# Minibinder variants against translation initiation factor 1A

The target was translation initiation factor 1A from Methanobacteriales.

Target sequence: MKKSNNKNNHKNNHNNNQGGENIRVRSPRRGEIPGVVEQILGHGKLKVRCNDKQIRLCRIPGKMKKRIWIREGDVVLVKPWDFQSDEKADVIWRYTRTEANYLERRGFLKI

Starting binder sequence: NLDQLFQRFANNLQRYVDGSENGYYDLDDLQWLFQFGMQFMQQVTERAARQQGEAALRQGRRYMRQLRRMYPEMRRQVEVYEAERRLREQNQ

Predicted complex (target, then binder):
């Protein structure tokens, strides 16, 4: 799972016939944490309340900044820095509202 | 603590360099990480010096000098990756 360069959902058309919804959602991997954008600080920086109960100062990497608009209340996936990991992270994915609802129903998001 | 911090920071820097090949990170991202990471190294070094004395201060300063020597090459590599990406985009 690389640093998922995907601003898009994977499509995902016909794989997922079970469970009643046909949605493929980028699942958090080891070391990746979903969270809710609590505050937009400007200049690509966000305060994110993460599912592990930490509030992190996060930044939007340059690739994502050019293509994705993030607002307060959006659900994002973050990757903590290797140092100061309780306080700092990079945004690696932004979920749509439908995807965020799916994460909540499946227990990936407990905020 | 200083050793672990140095290793983690260096790893994070390298991860940014590697991720700049496909454009996920850019030069500004690397500069931001370096700036804040060096500030944090300084803070931890000062704390370690107060707790453990002059040897800890010297060790933290050695790590920060090493990072300053490493950084220009990391920056150059990101610049190369960015130039290569611009060339590919022109050919589209």
């Amino acid at each position: 799972m690389k640093k998922s360069n995907n601003k898009n959902n994977h499509k995902n058309n016909h794989n997922n016939n079970q469970g009643g919804e046909n949605i493929r959602v980028r699942s958090p991997r080891r070391g990746e944490i979903p969270g809710v954008v609590e505050q937009i600080l400007g200049h690509g920086k966000l305060k994110v309340r993460c599912n592990d109960k930490q509030i992190r100062l996060c930044r939007i990497p340059g690739k994502m900044k050019k293509r994705i608009w993030i607002r307060e209340g959006d659900v994002v996936l973050v990757k903590p820095w290797d140092f100061q990991s309780d306080e700092k992270a990079d945004v690696i994915w932004r979920y749509t509202r439908t995807e965020a609802n799916y994460l909540e129903r499946r227990g990936f998001l407990k905020i | 603590n200083l050793d672990q911090l140095f290793q983690r920071f260096a790893n994070n820097l390298q991860r940014y360099v590697d991720g700049s090949e496909n454009g996920y990170y850019d030069l500004d991202d690397l500069q931001w990480l370096f700036q804040f990471g060096m500030q944090f190294m300084q803070q931890v070094t000062e704390r370690a010096a107060r707790q453990q004395g002059e040897a800890a201060l010297r060790q933290g300063r050695r790590y920060m000098r090493q990072l300053r020597r490493m950084y220009p090459e990391m920056r150059r590599q990101v610049e190369v990756y960015e130039a290569e990406r611009r060339l590919r985009e022109q050919n589209q």

All structures and binding effects described here were computed, not measured.

## Round 1: Y24E

Y24E reduced predicted binding. The binder's loop tyrosine had rested against target P61, and with glutamate there the complex could not be modelled confidently. Losing the ring was one possible cause, and a poorly placed carboxylate another.

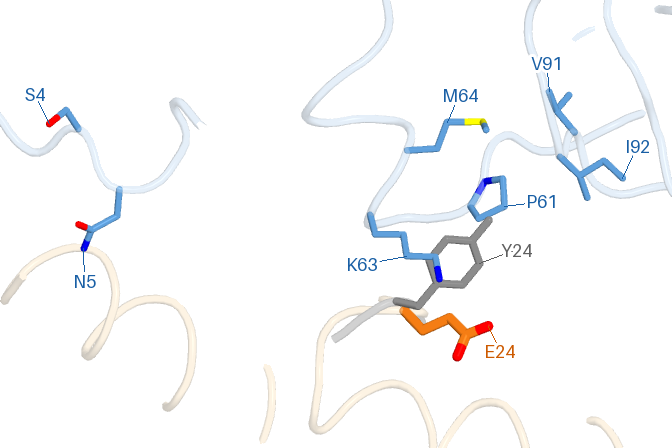
Y24E near target P61, K63 and M64, with the old side chain gray, the new one orange and target residues blue. Each close-up shows one of several predicted models, with close polar atoms joined by dashes; the description keeps to bonds found in a majority of the models.

## Round 2: D28E

With D28E, predicted binding was stronger. Aspartate in binder helix 2 had made no steady target contact, whereas glutamate lay against target R59 and formed a salt bridge with it. The extra methylene probably brought the charge within reach. This variant became the working design.

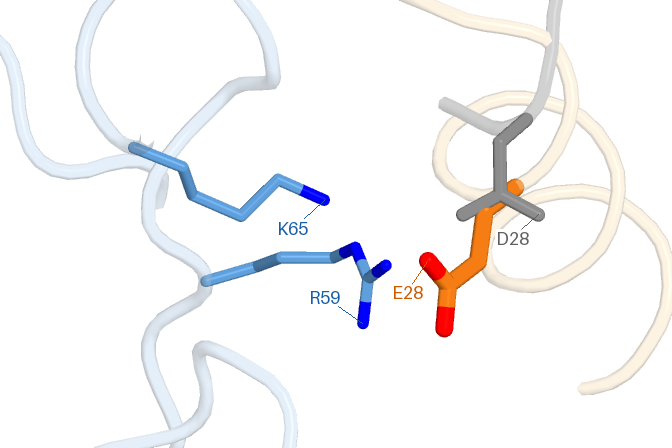
D28E with target R59 and K65.

## Round 3: Y16L

The Y16L variant was predicted to bind much more weakly than the working design. In helix 1, the tyrosine had hydrogen-bonded to target W81 and D90 and packed against D90. Leucine gave no reliable binding arrangement, plausibly because its side chain could make neither bond.

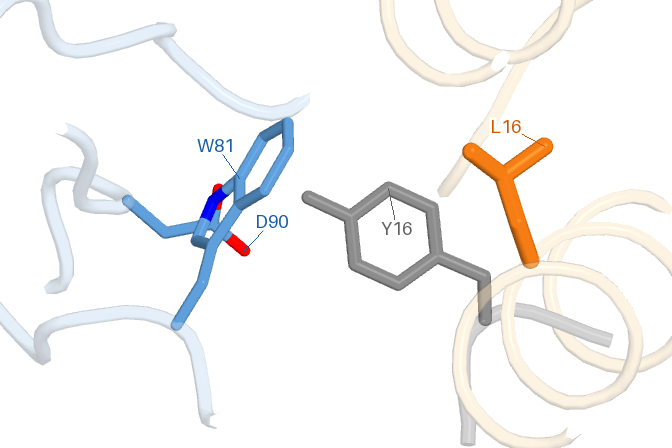
Y16L with target W81 and D90.

## Round 4: L33P

Predicted binding was weaker with L33P. The leucine in helix 2 had packed against target W81 and F83, and the variant's placement was uncertain. Proline probably both reduced this hydrophobic contact and disturbed the helix.

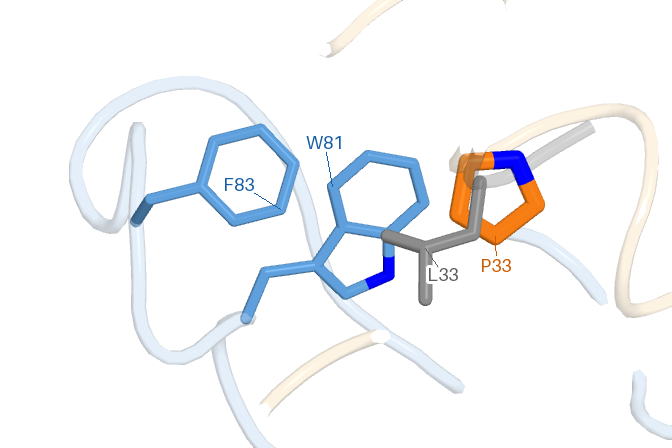
L33P laid onto the earlier design's pose, beside target W81 and F83.

## Round 5: N12K

N12K sharply reduced predicted binding. The helix 1 asparagine had hydrogen-bonded to the backbone of target D82 while fitting against D82 and F83. No dependable complex emerged with lysine, suggesting that a positive charge near D82 could not replace the compact amide.

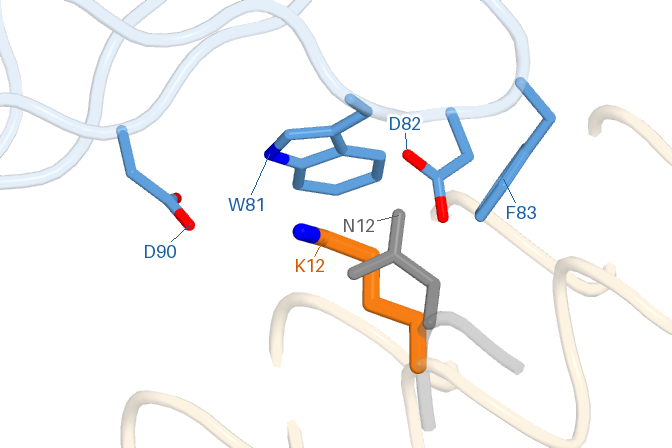
N12K among target W81, D82, F83 and D90.

## Round 6: F40R

Predicted binding was far weaker after F40R. The phenylalanine in helix 2 had lain against target F83 and Q84, and the arginine variant could not be positioned with confidence. A flexible, charged side chain was probably a poor partner for the F83 ring.

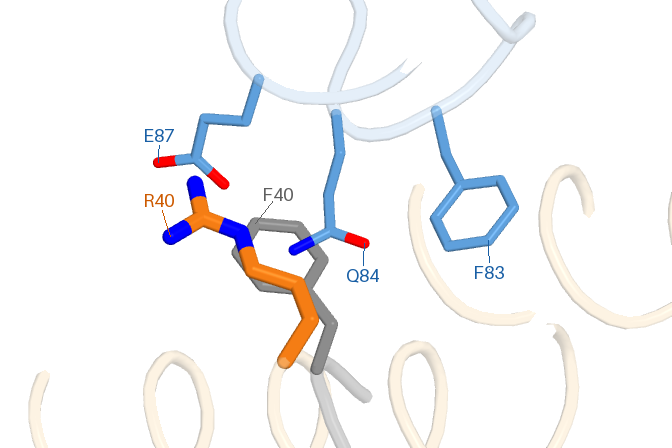
F40R with target F83, Q84 and E87.

## Round 7: Y16I

Y16I weakened predicted binding. Isoleucine, like leucine, lacked the means to reproduce tyrosine's hydrogen bonds to target W81 and D90, and it too left the binding arrangement unresolved. Hydrophobic bulk alone appeared insufficient here.

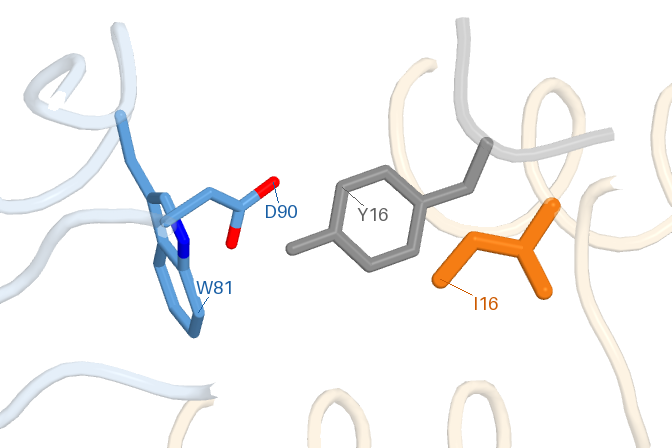
Y16I beside target W81 and D90.

## Round 8: D29Q

With D29Q, the binder was predicted to bind far more weakly. The helix 2 aspartate had formed a salt bridge with target R59 and a hydrogen bond to the G62 backbone. Glutamine yielded no trustworthy model of the complex. It removed the charge and added length, and either could have mattered.

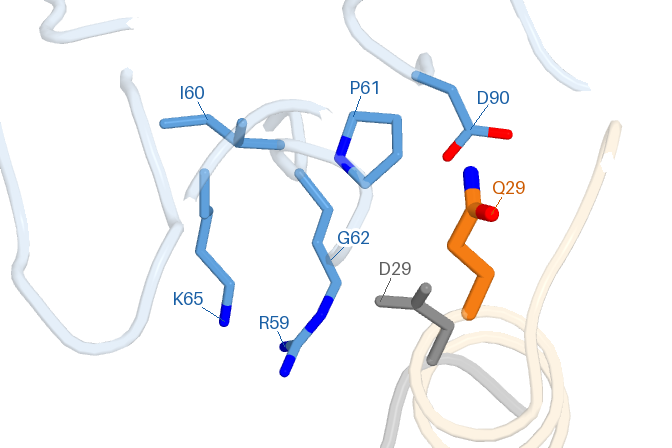
D29Q with target R59, P61, G62 and K65.

## Round 9: Y24D

Y24D greatly improved predicted binding. In the working design, the tyrosine had packed against target P61 and K63 and shared a backbone hydrogen bond with K63. Aspartate only grazed P61 and G62, but binder N22 gained a backbone hydrogen bond to target K63, and binder D29 a salt bridge with target K65.

The short side chain may have let the loop settle more favorably. Glutamate had also removed the ring and added a negative charge, so those changes alone did not explain the gain, although Y24E had been tried without D28E. The working design now carried Y24D/D28E.

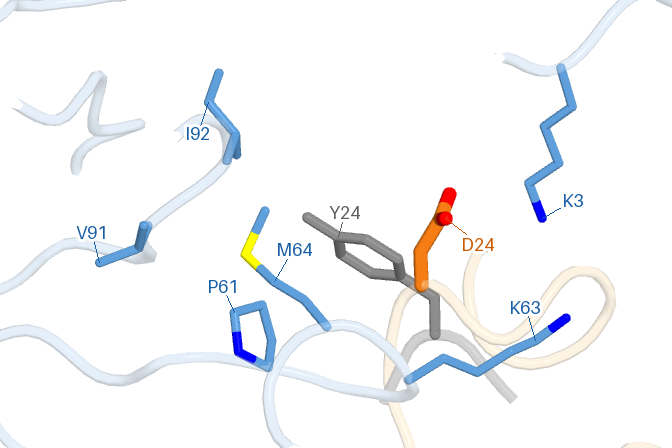
Y24D near target P61, K63 and M64.

## Round 10: W32E

The W32E variant was predicted to bind much more tightly. Tryptophan in helix 2 had covered target K45, L57, R59 and W81. Glutamate kept the packing against R59 and formed salt bridges with K45 and R59, while binder F36 gained contacts with target F83 and Q84. This basic patch apparently suited a well-placed charge better than a large ring. W32E joined the working design.

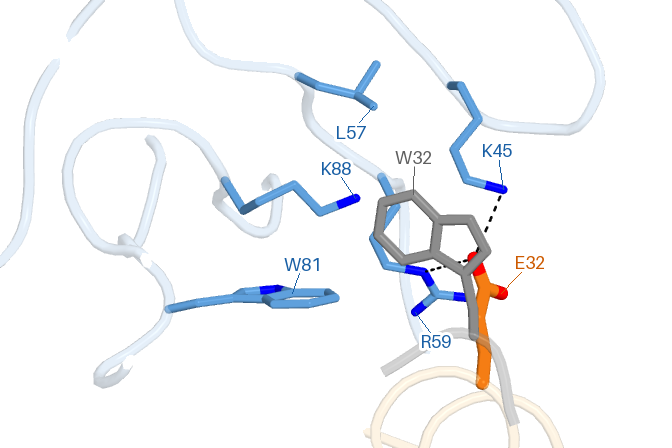
W32E with target K45, L57, R59 and W81.

## Round 11: R15P

Predicted binding was reduced by R15P. The helix 1 arginine had packed against target K79 and formed a salt bridge with D82, whereas proline held no lasting contact. Binder Y16 also exchanged its contacts with target W81 and D90 for a hydrogen bond to R59, and binder D24 gained contacts with target K63 and M64. Proline may thus have shifted the interface as well as removing a charge pair.

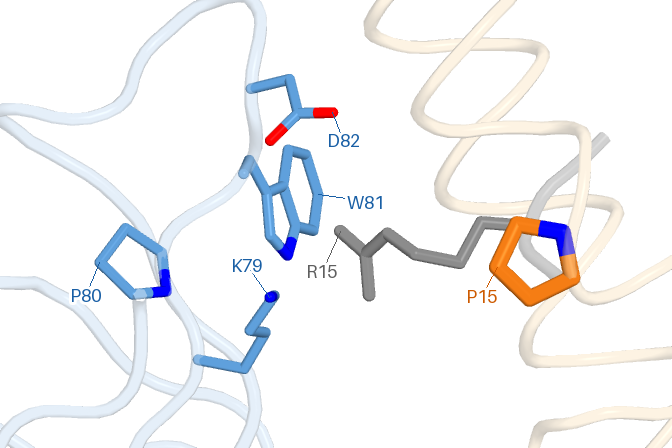
R15P beside target K79, P80, W81 and D82.

## Round 12: L33E

L33E made predicted binding much weaker. Leucine had sat against target W81 and F83, and no convincing complex was obtained with glutamate. Burying a carboxylate against these rings was probably costly, although the same residue had helped at neighboring binder position 32.

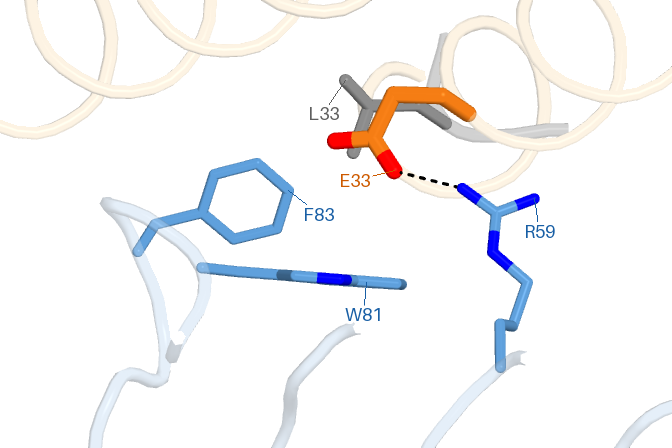
L33E with target R59, W81 and F83.

## Round 13: Y25V

A large drop in predicted binding followed Y25V. The loop tyrosine had packed against target P61 and D90 and hydrogen-bonded to D90. Valine, shorter and without a hydroxyl, made no persistent contact. Hydrogen bonds from binder Y16 to target W81 and from binder G23 to target K63 also disappeared, suggesting that Y25 helped position its neighbors.

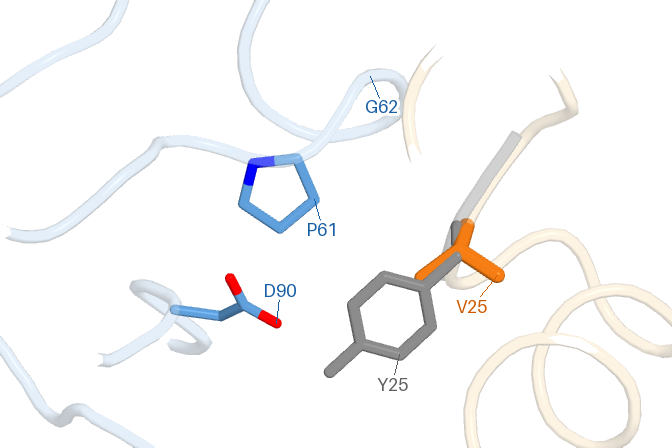
Y25V near target P61, G62 and D90.

## Round 14: E32D

E32D greatly reduced predicted binding. Glutamate had bridged target K45 and R59, whereas aspartate left the binder without a well-defined placement. The charge was the same, so the shorter reach was the likely cause.

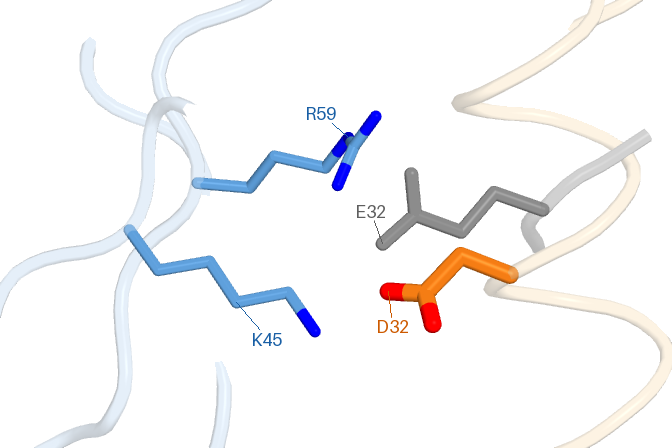
E32D with target K45 and R59.

## Round 15: F36H

Predicted binding was essentially unchanged with F36H. The helix 2 phenylalanine had contacted target W81, F83, Q84 and K88. Histidine still packed against W81 and F83 and hydrogen-bonded to Q84, perhaps offsetting the lost packing. The working design kept F36.

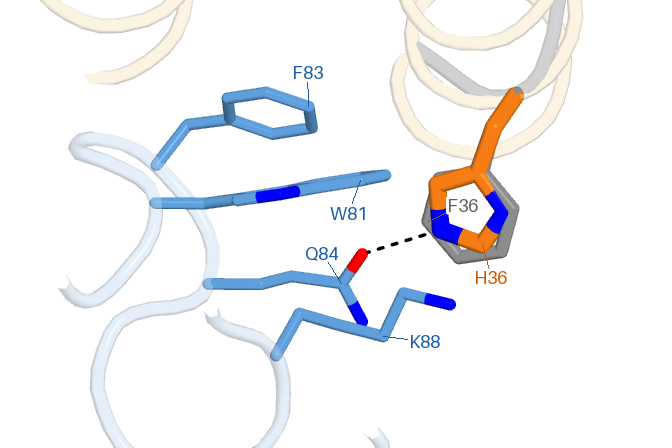
F36H among target W81, F83, Q84 and K88.

## Round 16: D29N

The D29N variant was predicted to bind more weakly. Asparagine retained the contacts with target P61 and the G62 backbone, but the salt bridges to R59 and K65 gave way to a backbone hydrogen bond with R59. New contacts from binder Y16 to target R59 and from binder M41 to target F83 apparently did not compensate. Together with D29Q, this pointed to a need for negative charge.

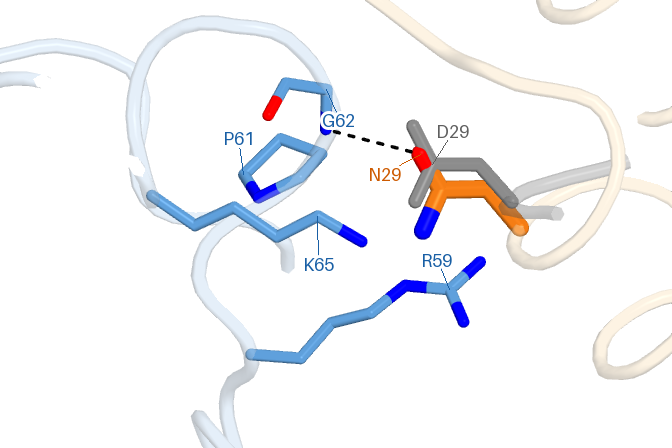
D29N with target R59, P61, G62 and K65.

## Round 17: E32L

With E32L, predicted binding was much weaker. Leucine still touched target R59 but could form no salt bridge with it or K45, and binder D29 lost its packing against R59. Alongside the tryptophan and aspartate results, this suggested that position 32 needed both charge and reach.

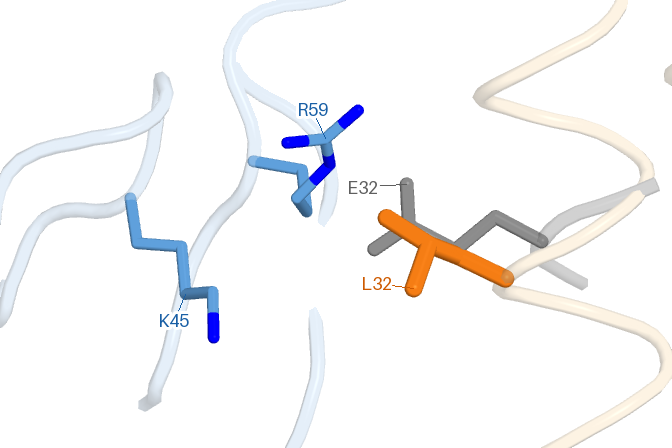
E32L beside target K45 and R59.

## Round 18: N12R

N12R weakened predicted binding substantially. Asparagine had nestled against target W81, D82 and F83, with backbone-mediated hydrogen bonds to D82. Arginine, like lysine, produced no reliable bound model, consistent with a site too snug for a long, basic side chain.

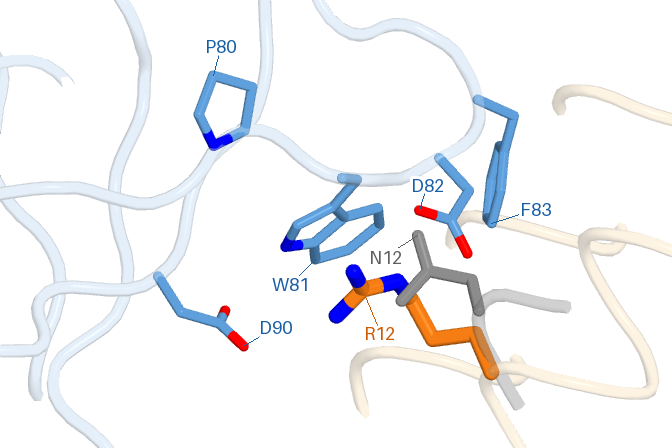
N12R with target W81, D82, F83 and D90.

## Y24D/D28E/W32E

The best design carried Y24D/D28E/W32E. It was predicted to bind far more tightly than the starting binder, and its interface was modelled with confidence.

Final binder sequence: NLDQLFQRFANNLQRYVDGSENGDYDLEDLQELFQFGMQFMQQVTERAARQQGEAALRQGRRYMRQLRRMYPEMRRQVEVYEAERRLREQNQ

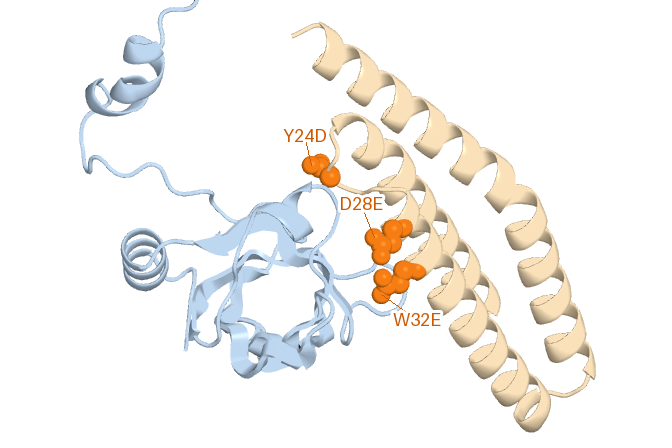
The whole final complex, with the target pale blue, the binder pale orange and the Y24D/D28E/W32E side chains as orange spheres.

## What this target wants from a binder

The predictions favored acidic binder residues facing the target's basic patch: D29 paired with target R59 and K65, and E32 with K45 and R59. Binder D26 and E28 also paired with target K65 in the final model, although E28 had first engaged R59. Length appeared to matter, with glutamate preferred at positions 28 and 32, and aspartate at loop position 24, where the benefit seemed indirect.

Around target W81 and F83, the predictions favored hydrophobic binder residues L33 and F40, with either phenylalanine or histidine at 36. Binder L5 and F9 also packed against F83 but were never varied. Nearby polar contacts were best served by binder N12 and R15 at target D82, and by binder Y16 and Y25 hydrogen-bonding to target D90.

The predictions argued against proline at helical positions 15 and 33, charges at 33 and 40, long basic side chains at 12, aliphatic replacements for Y16 and Y25, and neutral residues at 29 and 32.